Side-chain swaps in an antibody Fv against SepF

The target was the cell division protein SepF from Gloeothece.

Target sequence: MRATQSELSVFYLSHLEEVTEVIDILRERQTVIVNLEQLNLAKTQRVIDWISGCTQAIDGQIIWLGERSFMFAPCTVKVIADESKRSYISPRVKVS

Starting Fv, with VH and VL each numbered sequentially: VH: QVQLVQSGAEVKKPGASVKVSCKASGYTFTRYIMHWVRQAPGQGLEWMGETLPNLDLTTYNEKFKGKATMTRDTSTSTAYMELSSLRSEDTAVYYCTIRSYLYGDVHYWGQGTLVTVSS VL: DIVMTQTPLSLSVTPGQPASISCRSSQSLDDSDDDNSLEWYLQKPGQSPKLLIYKVSNLQSGVPDRFSGSGSGTDFTLKISRVEAEDVGVYYCFQSINSVNTFGQGTKLEIK

Folding the sequences together gives this model.
């Protein structure tokens, strides 16, 4: 049993197959940050839709950190952000 | 009946700026990546950058960082490219173009906008 | 950035004869996520470019079947089985595998 319940994983995705590992972490109700700057914009959209759909399925949170970085957090994590800069925070993004 | 209609030709003096528009119709603007391509007189095509209109994300060709600024207005389905600190070497035809692979090949080009920079 | 090198840069062909244009990338365009993002464009005199071939070998709607594309890795080829007068123009290859996209230098096709 791992005593640490506060793990944060950070991924710099270069291939779409890496998304399955991100999703496994989300299924375990852990927070993940994903950077997509190495992907073209078409793949960026595909990854965002893919992970967002999975995040919504567990009633999780999707936070755009700006640029190419996104945070995906389970509903059990309280996300606190500066309200004056919340224009990029989205409660959910649906995936087909 | 997808259309990309660009703003008209511009003549500018060195040091000025210009903003080229590309108005889209016949498709859902936020679902397709917009690209900008330039072609200097007698030269080949040069990719300048792309914009994902849904999130207003842009990837620039390094050559054009600081020179070009690509933006969009989703309420009017219009993409923009602004060129700053114009020099004579910026004289070119500028194209907007879209493409998609999802449901067959959707690929359309604007008619091009000639920007001429002269004293 | 991925450099796309076309050969030849200029091609003069007798009508009815075949033509072949090579495009070489500085890095492999093989992509485990998708088909290769290699395209061919034709720009006829005075016109905007038009897509001929996408994903290496798929003909765009309305493109005659005398055009074909092939290749993988770093080497790609556009072939015209019988050149016609309407095929005059400049041909470009284009890659979009990573975050920065690149055109080849272009190959001007003329009728002898």
């Amino acid at each position: 049993m791992r005593a640490t319940q506060s793990e944060l994983s950070v991924f710099y995705l270069s291939h779409l197959e890496e998304v399955t590992e991100v999703i496994d972490i989300l299924r375990e109700r852990q927070t993940v940050i994903v950077n997509l700057e190495q992907l073209n914009l078409a793949k960026t959209q595909r990854v965002i839709d893919w992970i967002s759909g999975c995040t919504q399925a567990i009633d999780g949170q999707i936070i755009w950190l700006g640029e190419r970085s996104f945070m995906f957090a389970p509903c059990t994590v309280k996300v606190i952000a500066d309200e004056s800069k919340r224009s990029y925070i989205s409660p959910r993004v649906k995936v087909s | 009946q997808v259309q990309l209609v660009q703003s008209g030709a511009e003549v500018k003096k060195p040091g000025a700026s210009v903003k080229v528009s590309c108005k889209a119709s016949g498709y859902t603007f936020t679902r397709y990546i917009m690209h900008w391509v330039r072609q200097a007189p007698g030269q080949g095509l040069e990719w300048m950058g792309e914009t994902l209109p849904n999130l207003d994300l842009t990837t620039y060709n390094e050559k054009f960082k600081g020179k070009a600024t690509m933006t969009r207005d989703t309420s009017t389905s219009t993409a923009y490219m602004e060129l700053s600190s114009l020099r004579s070497e910026d004289t070119a035809v500028y194209y907007c173009t879209i493409r998609s692979y999802l449901y067959g090949d959707v690929h359309y080009w604007g008619q091009g906008t000639l920007v001429t920079v002269s004293s | 950035d991925i450099v796309m090198t076309q050969t030849p840069l200029s091609l003069s062909v007798t009508p009815g004869q075949p033509a072949s244009i090579s495009c070489r990338s500085s890095q492999s365009l093989d992509d485990s996520d998708d088909d290769n993002s290699l395209e061919w464009y034709l720009q006829k005199p005075g016109q905007s470019p038009k897509l001929l071939i996408y994903k290496v070998s798929n003909l765009q709607s309305g493109v005659p079947d005398r055009f074909s594309g092939s290749g993988s890795g770093t080497d790609f080829t556009l072939k015209i089985s019988r050149v016609e007068a309407e095929d005059v123009g400049v041909y470009y290859c284009f890659q979009s595998i990573n975050s920065v996209n690149t055109f080849g230098q272009g190959t001007k096709l003329e009728i002898k």

All structures and changes in binding described here were computed predictions, and none was observed in an experiment.

Design 1. With VH E50W in CDR-H2, the Fv was predicted to bind far worse than the starting design, which served as the reference until a better one replaced it. VH Glu50 had rested against target Leu41 and hydrogen-bonded to its backbone. The tryptophan variant could not be placed reliably on the target, so its contacts were unknown. Added bulk and the loss of that bond were plausible causes.

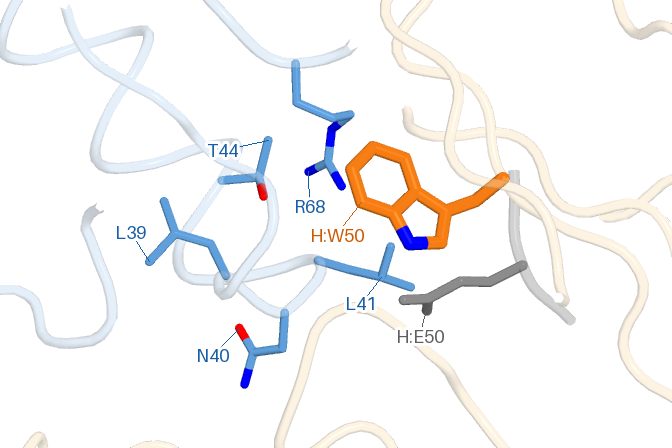
VH E50W near target Asn40, Leu41 and Arg68, with the old side chain gray, the new one orange and the target's residues blue. These views use one predicted model apiece and draw its polar contacts as dashes; the discussion ignores those that don't recur across predictions.

Design 2. Combining VH I33M, VH N54Y and VL S32Y left predicted binding about the same, and none was kept. In CDR-H2, Tyr54 reached the backbone of target Arg92, Val93 and Lys94 with hydrogen bonds, where asparagine had only grazed target Gln45. In CDR-L1, Tyr32 turned faint contact with target His15 and Glu17 into packing and bonded to Glu17. However, Met33 in CDR-H1 held target Leu41 but lost Ala42, VH Leu57 left target Trp64, and VH Glu50 and Thr59 lost their hydrogen bonds. The gains and losses may have cancelled.

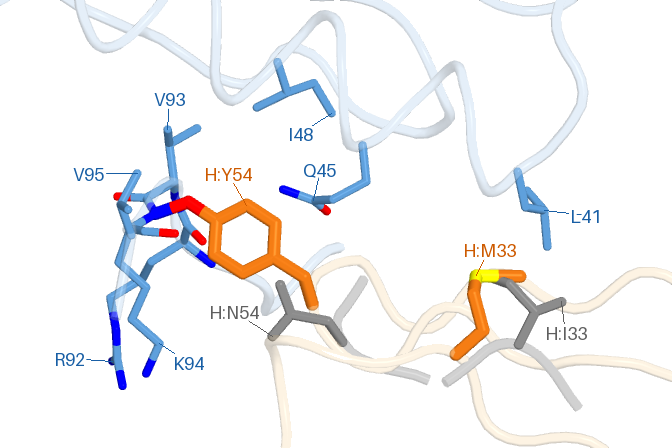
VH N54Y and I33M with target Leu41, Gln45, Arg92, Val93 and Lys94.

Design 3. The swaps VH L52F, VH L55F and VL D31N were together predicted to make little difference, so the reference stood. Both CDR-H2 rings kept the leucines' contacts and added target Ile48, and VH Phe55 also reached target Phe70. Meanwhile, neutralizing VL Asp31 removed its salt bridge with target Lys43, and backbone hydrogen bonds from target Leu16 and Leu41 disappeared. Extra hydrophobic packing perhaps offset the lost polar contacts.

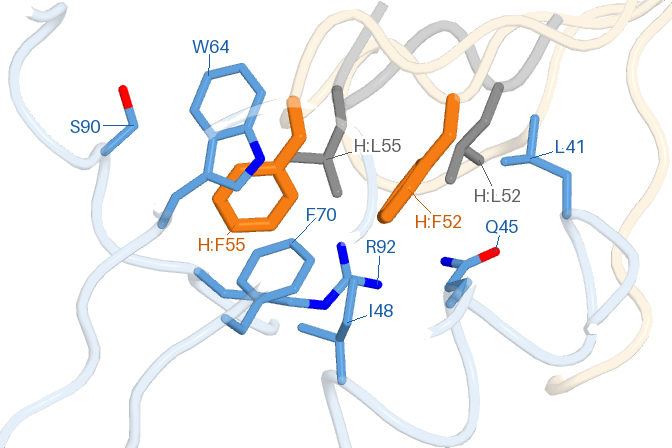
VH L55F and L52F among target Leu41, Gln45, Ile48, Trp64 and Phe70.

Design 4. Carrying VL D33L in CDR-L1, this design was predicted to bind better and became the reference. The aspartate had formed a salt bridge with target Lys43 and a hydrogen bond to the backbone of target Leu16, but it also lay near the negative charge of target Glu17. Leucine gave up those bonds and settled against target Leu16 and Trp50, while the backbone of VL Ile97 gained a hydrogen bond to Lys43. Relieving repulsion and covering a hydrophobic patch probably outweighed the losses.

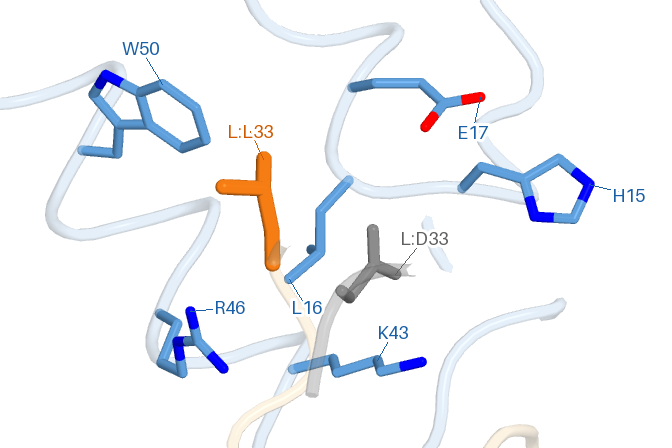
VL D33L beside target Leu16, Glu17, Lys43 and Trp50.

Design 5. VH L55H was predicted to bind more weakly and was dropped. In the new reference, this CDR-H2 leucine lay against target Trp64 and Phe70, both on strands. Histidine instead met the helix residues Gln45 and Ile48 of the target, forming a hydrogen bond with the former. That bond apparently did not repay the loss of nonpolar contact with the aromatic pair.

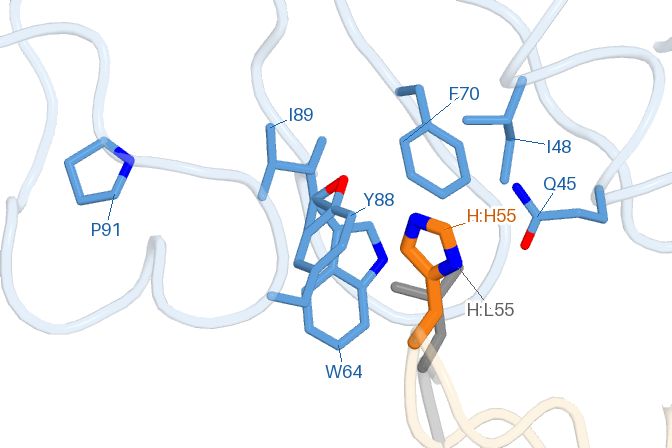
VH L55H with target Gln45, Ile48, Trp64 and Phe70.

Design 6. At the neighbouring position, VH N54H was predicted to bind about as well as the reference and was not adopted. VH Asn54 by then had a hydrogen bond to target Gln45, which histidine preserved while adding some packing on the same residue. Either polar side chain seemed able to do the job.

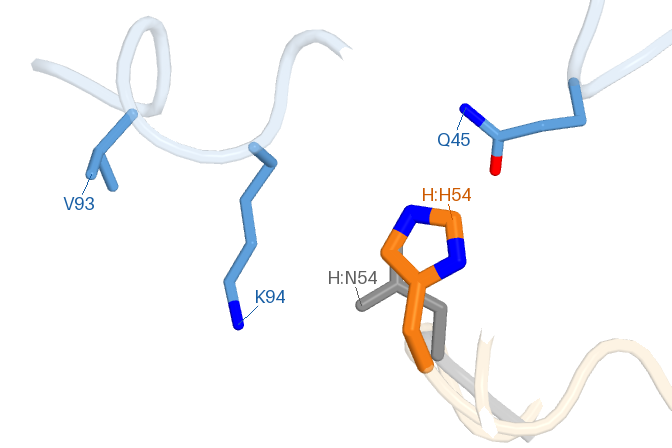
VH N54H near target Gln45, Val93 and Lys94.

Design 7. A design with VH I33D, L52F and L57I was predicted to bind far worse and was discarded. In the reference, VH Ile33 and Leu52 had together covered target Leu41, Ala42 and Gln45, and VH Leu57 had touched target Glu67 and Arg68. No dependable complex emerged for the variant. A carboxylate facing the nonpolar Leu41 and Ala42 was a reasonable suspect, but no swap could be blamed individually.

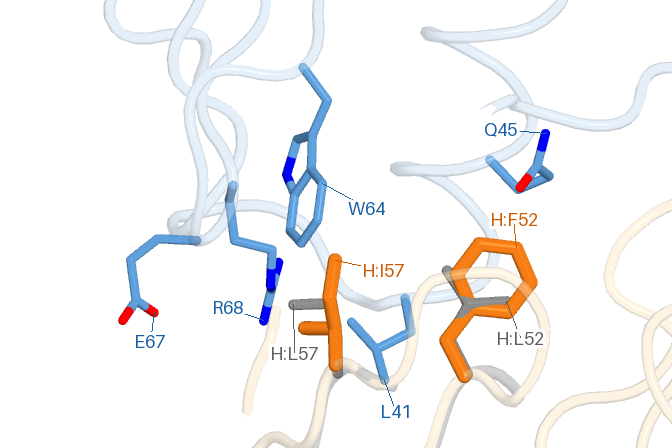
VH L57I and L52F with target Leu41, Gln45, Glu67 and Arg68.

Design 8. When VH L52Y, VH L57I and VL N36Q were made together, the Fv was predicted to bind worse, and the reference was retained. VH Tyr52 still met target Leu41 and Gln45, while VH Ile57 kept target Arg68 and exchanged Glu67 for Leu41. VL position 36 made no consistent contact in either form. Target Gln45 lost its hydrogen bond from VH Asn54 and gained one from the backbone of VH Arg31. These exchanges did not clearly explain the decline.

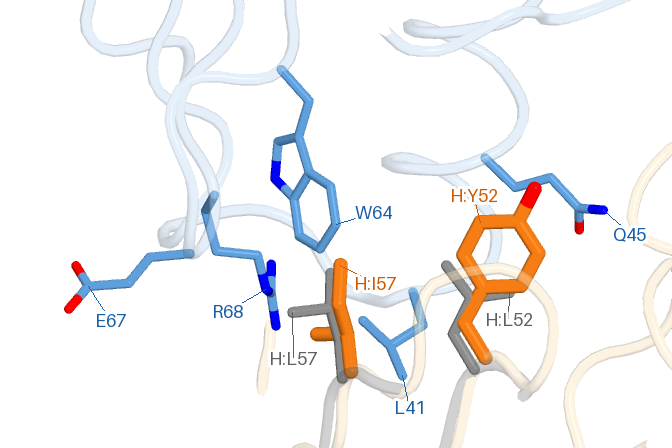
VH L57I and L52Y beside target Leu41, Gln45, Glu67 and Arg68.

Design 9. VH L55D was predicted to bind far more weakly, so leucine stayed. The variant's position on the target was too uncertain to read contacts from. Aspartate would have brought a charge to where leucine touched target Trp64 and Phe70, and stripping water from a carboxylate is costly. A preference for nonpolar side chains here would also fit the histidine and phenylalanine results.

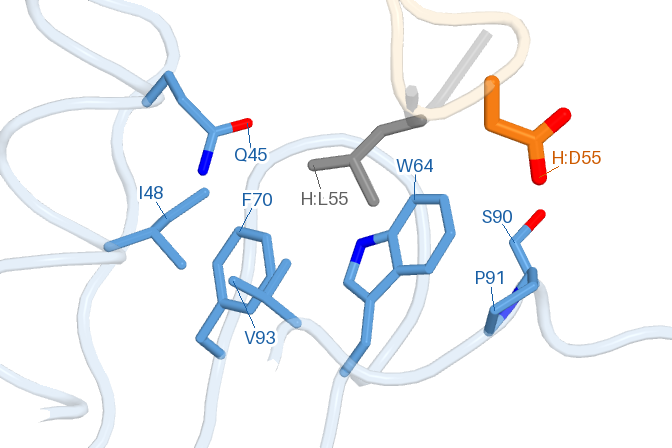
VH L55D, overlaid on the reference's pose, near target Ile48, Trp64 and Phe70.

Design 10. After VL S99A in CDR-L3, the Fv was predicted to bind more tightly, and the swap joined VL D33L in the reference. Serine and alanine both only skimmed the target loop from Glu37 to Asn40, so the contacts left the gain unexplained. Removing a hydroxyl that lacked a good partner was one possibility.

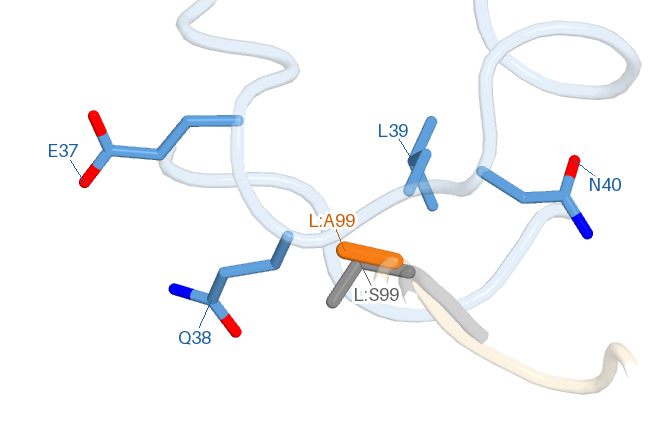
VL S99A alongside target Glu37, Gln38, Leu39 and Asn40.

Design 11. Predicted binding was essentially unchanged by VH T58V, and threonine was retained. Both versions of this CDR-H2 residue hydrogen-bonded to target Arg68 through their own backbone, which probably explained why exchanging a side-chain hydroxyl for a methyl mattered so little.

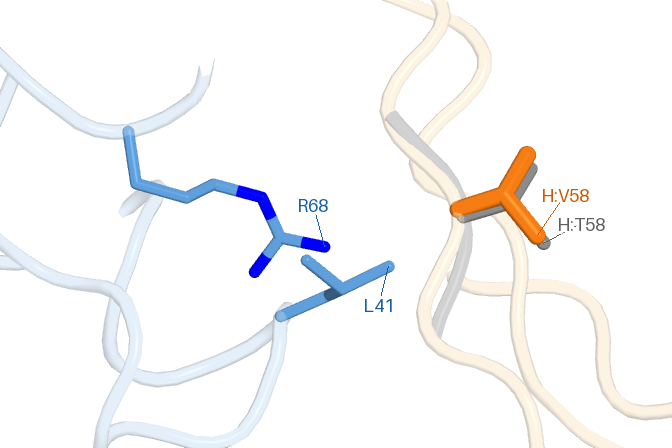
VH T58V with target Leu41 and Arg68.

Design 12. The VH L57Q design was predicted to bind worse and was set aside. Leucine had leaned on target Arg68, and glutamine kept that contact while adding target Glu67, so lost contact did not account for the result. With target Leu41 nearby, the site may have been too nonpolar for an amide that made no hydrogen bond to the target.

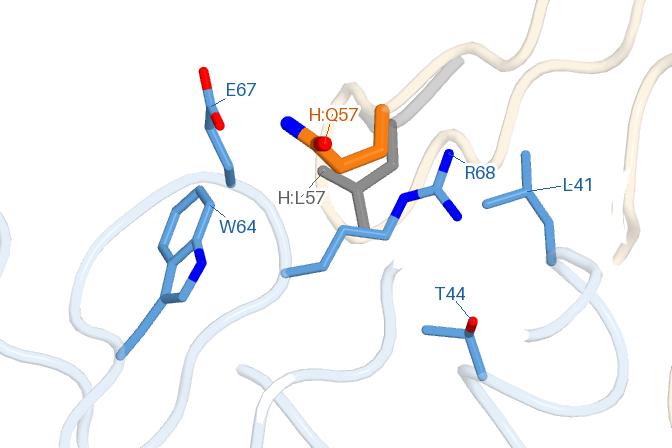
VH L57Q among target Leu41, Thr44, Trp64, Glu67 and Arg68.

Design 13. Reversing a charge with VH E50K gave a design predicted to bind far worse, and it went no further. No trustworthy bound arrangement was found. Lysine cannot accept a hydrogen bond as glutamate presumably did from the backbone of target Leu41. Together with the tryptophan result, this suggested that the position needed an acceptor of about glutamate's size.

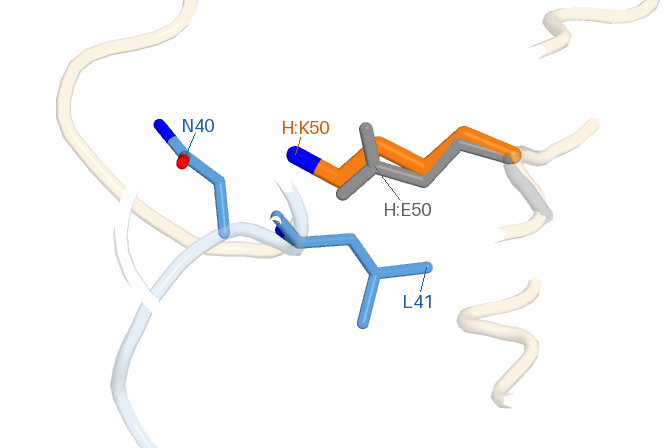
VH E50K, overlaid on the reference's pose, next to target Asn40 and Leu41.

Design 14. With VH L52H, the Fv was predicted to bind more weakly, and the swap was not kept. Leucine had contacted both Leu41 and Gln45 on the target helix. Histidine hydrogen-bonded to Gln45 but let go of Leu41, and VH Asn54 lost its own bond to Gln45. Although VH Leu57 picked up contact with Leu41, the swap seemed to sacrifice useful packing merely to relocate a hydrogen bond.

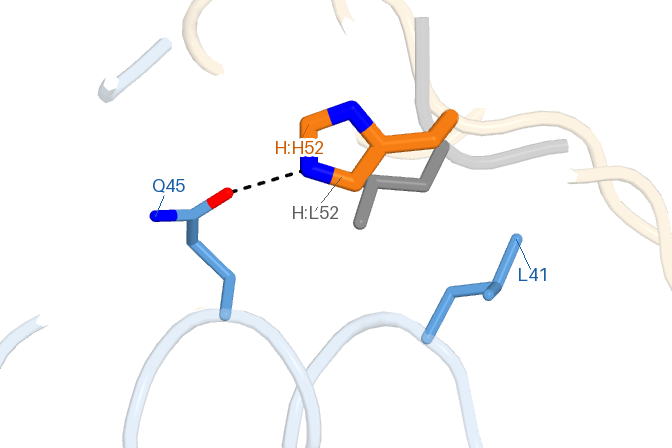
VH L52H facing target Leu41 and Gln45.

Design 15. VH I33V, VH L57F and VL V100I together were predicted to bind better, and all were carried forward. Where VH Leu57 had touched only target Arg68, phenylalanine spanned target Leu41, Thr44, Arg68 and Phe70. VH Val33 preserved the contacts with target Leu41 and Ala42, and VL position 100 had no stable contact before or after. VH Leu55 lost its packing against target Trp64. The ring's wider reach was the most visible change, but its contribution was not isolated.

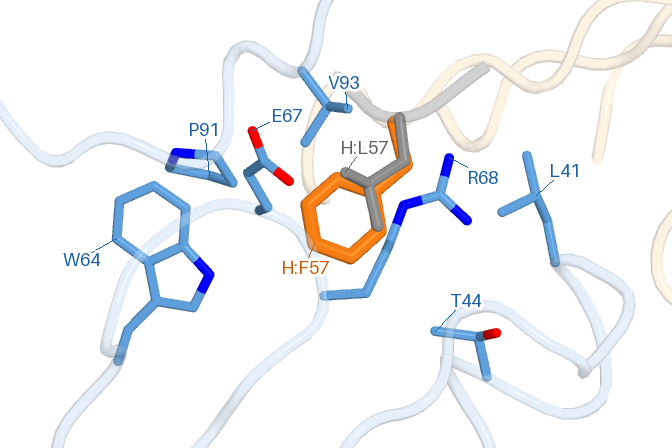
VH L57F with target Leu41, Thr44, Trp64 and Arg68.

Design 15 was the best overall, carrying VH I33V and L57F with VL D33L, S99A and V100I. It was predicted to bind far better than the starting Fv, and its interface was modelled with moderate confidence.

Final Fv: VH: QVQLVQSGAEVKKPGASVKVSCKASGYTFTRYVMHWVRQAPGQGLEWMGETLPNLDFTTYNEKFKGKATMTRDTSTSTAYMELSSLRSEDTAVYYCTIRSYLYGDVHYWGQGTLVTVSS VL: DIVMTQTPLSLSVTPGQPASISCRSSQSLDDSLDDNSLEWYLQKPGQSPKLLIYKVSNLQSGVPDRFSGSGSGTDFTLKISRVEAEDVGVYYCFQSINAINTFGQGTKLEIK

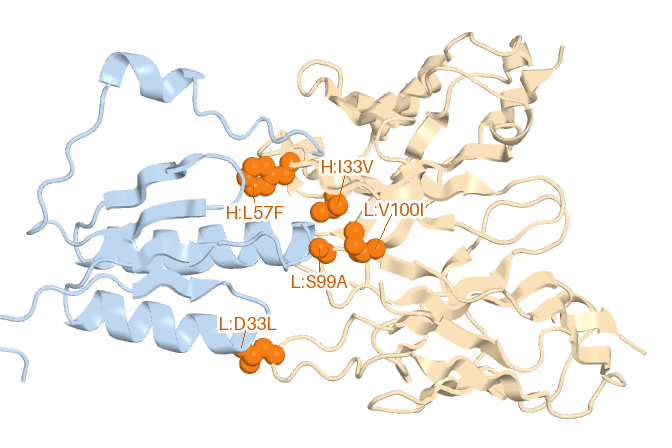
The whole final complex, with the target pale blue, the Fv pale orange and the side chains that differ from the start as orange spheres.

The predictions favored a binder centred on the target helix beginning at Leu41. VH Glu50 supplied a hydrogen bond to its backbone, while nonpolar VH Val33 and Leu52, helped by VH Tyr101, covered target Leu41, Ala42 and Gln45. VH Phe57 bridged this helix to target Arg68 and Phe70, though it was favored only as part of a combination. VH Thr59 and the backbone of VH Thr58 hydrogen-bonded to Arg68, and VH positions 54 and 58 tolerated the substitutions tried. A nonpolar residue was preferred at VH 55, although it was no longer a main contact in the final model.

In VL, the predictions favored leucine at 33, against target Leu16 and Trp50, and alanine at 99, which in the final model packed against target Gln38 and shared a backbone hydrogen bond with it. VL Asp31 retained the salt bridge to target Lys43, and the backbones of VL Ser96 and Ile97 bonded to target Asn40 and Lys43, respectively. The changes to avoid were a bulky or positive residue at VH 50, polar replacements at VH 52, 55 and 57, especially a negative charge at 55, and an acid at VL 33 beside target Glu17. At these hydrophobic patches, the predictions preferred nonpolar packing to a hydrogen bond gained at its expense.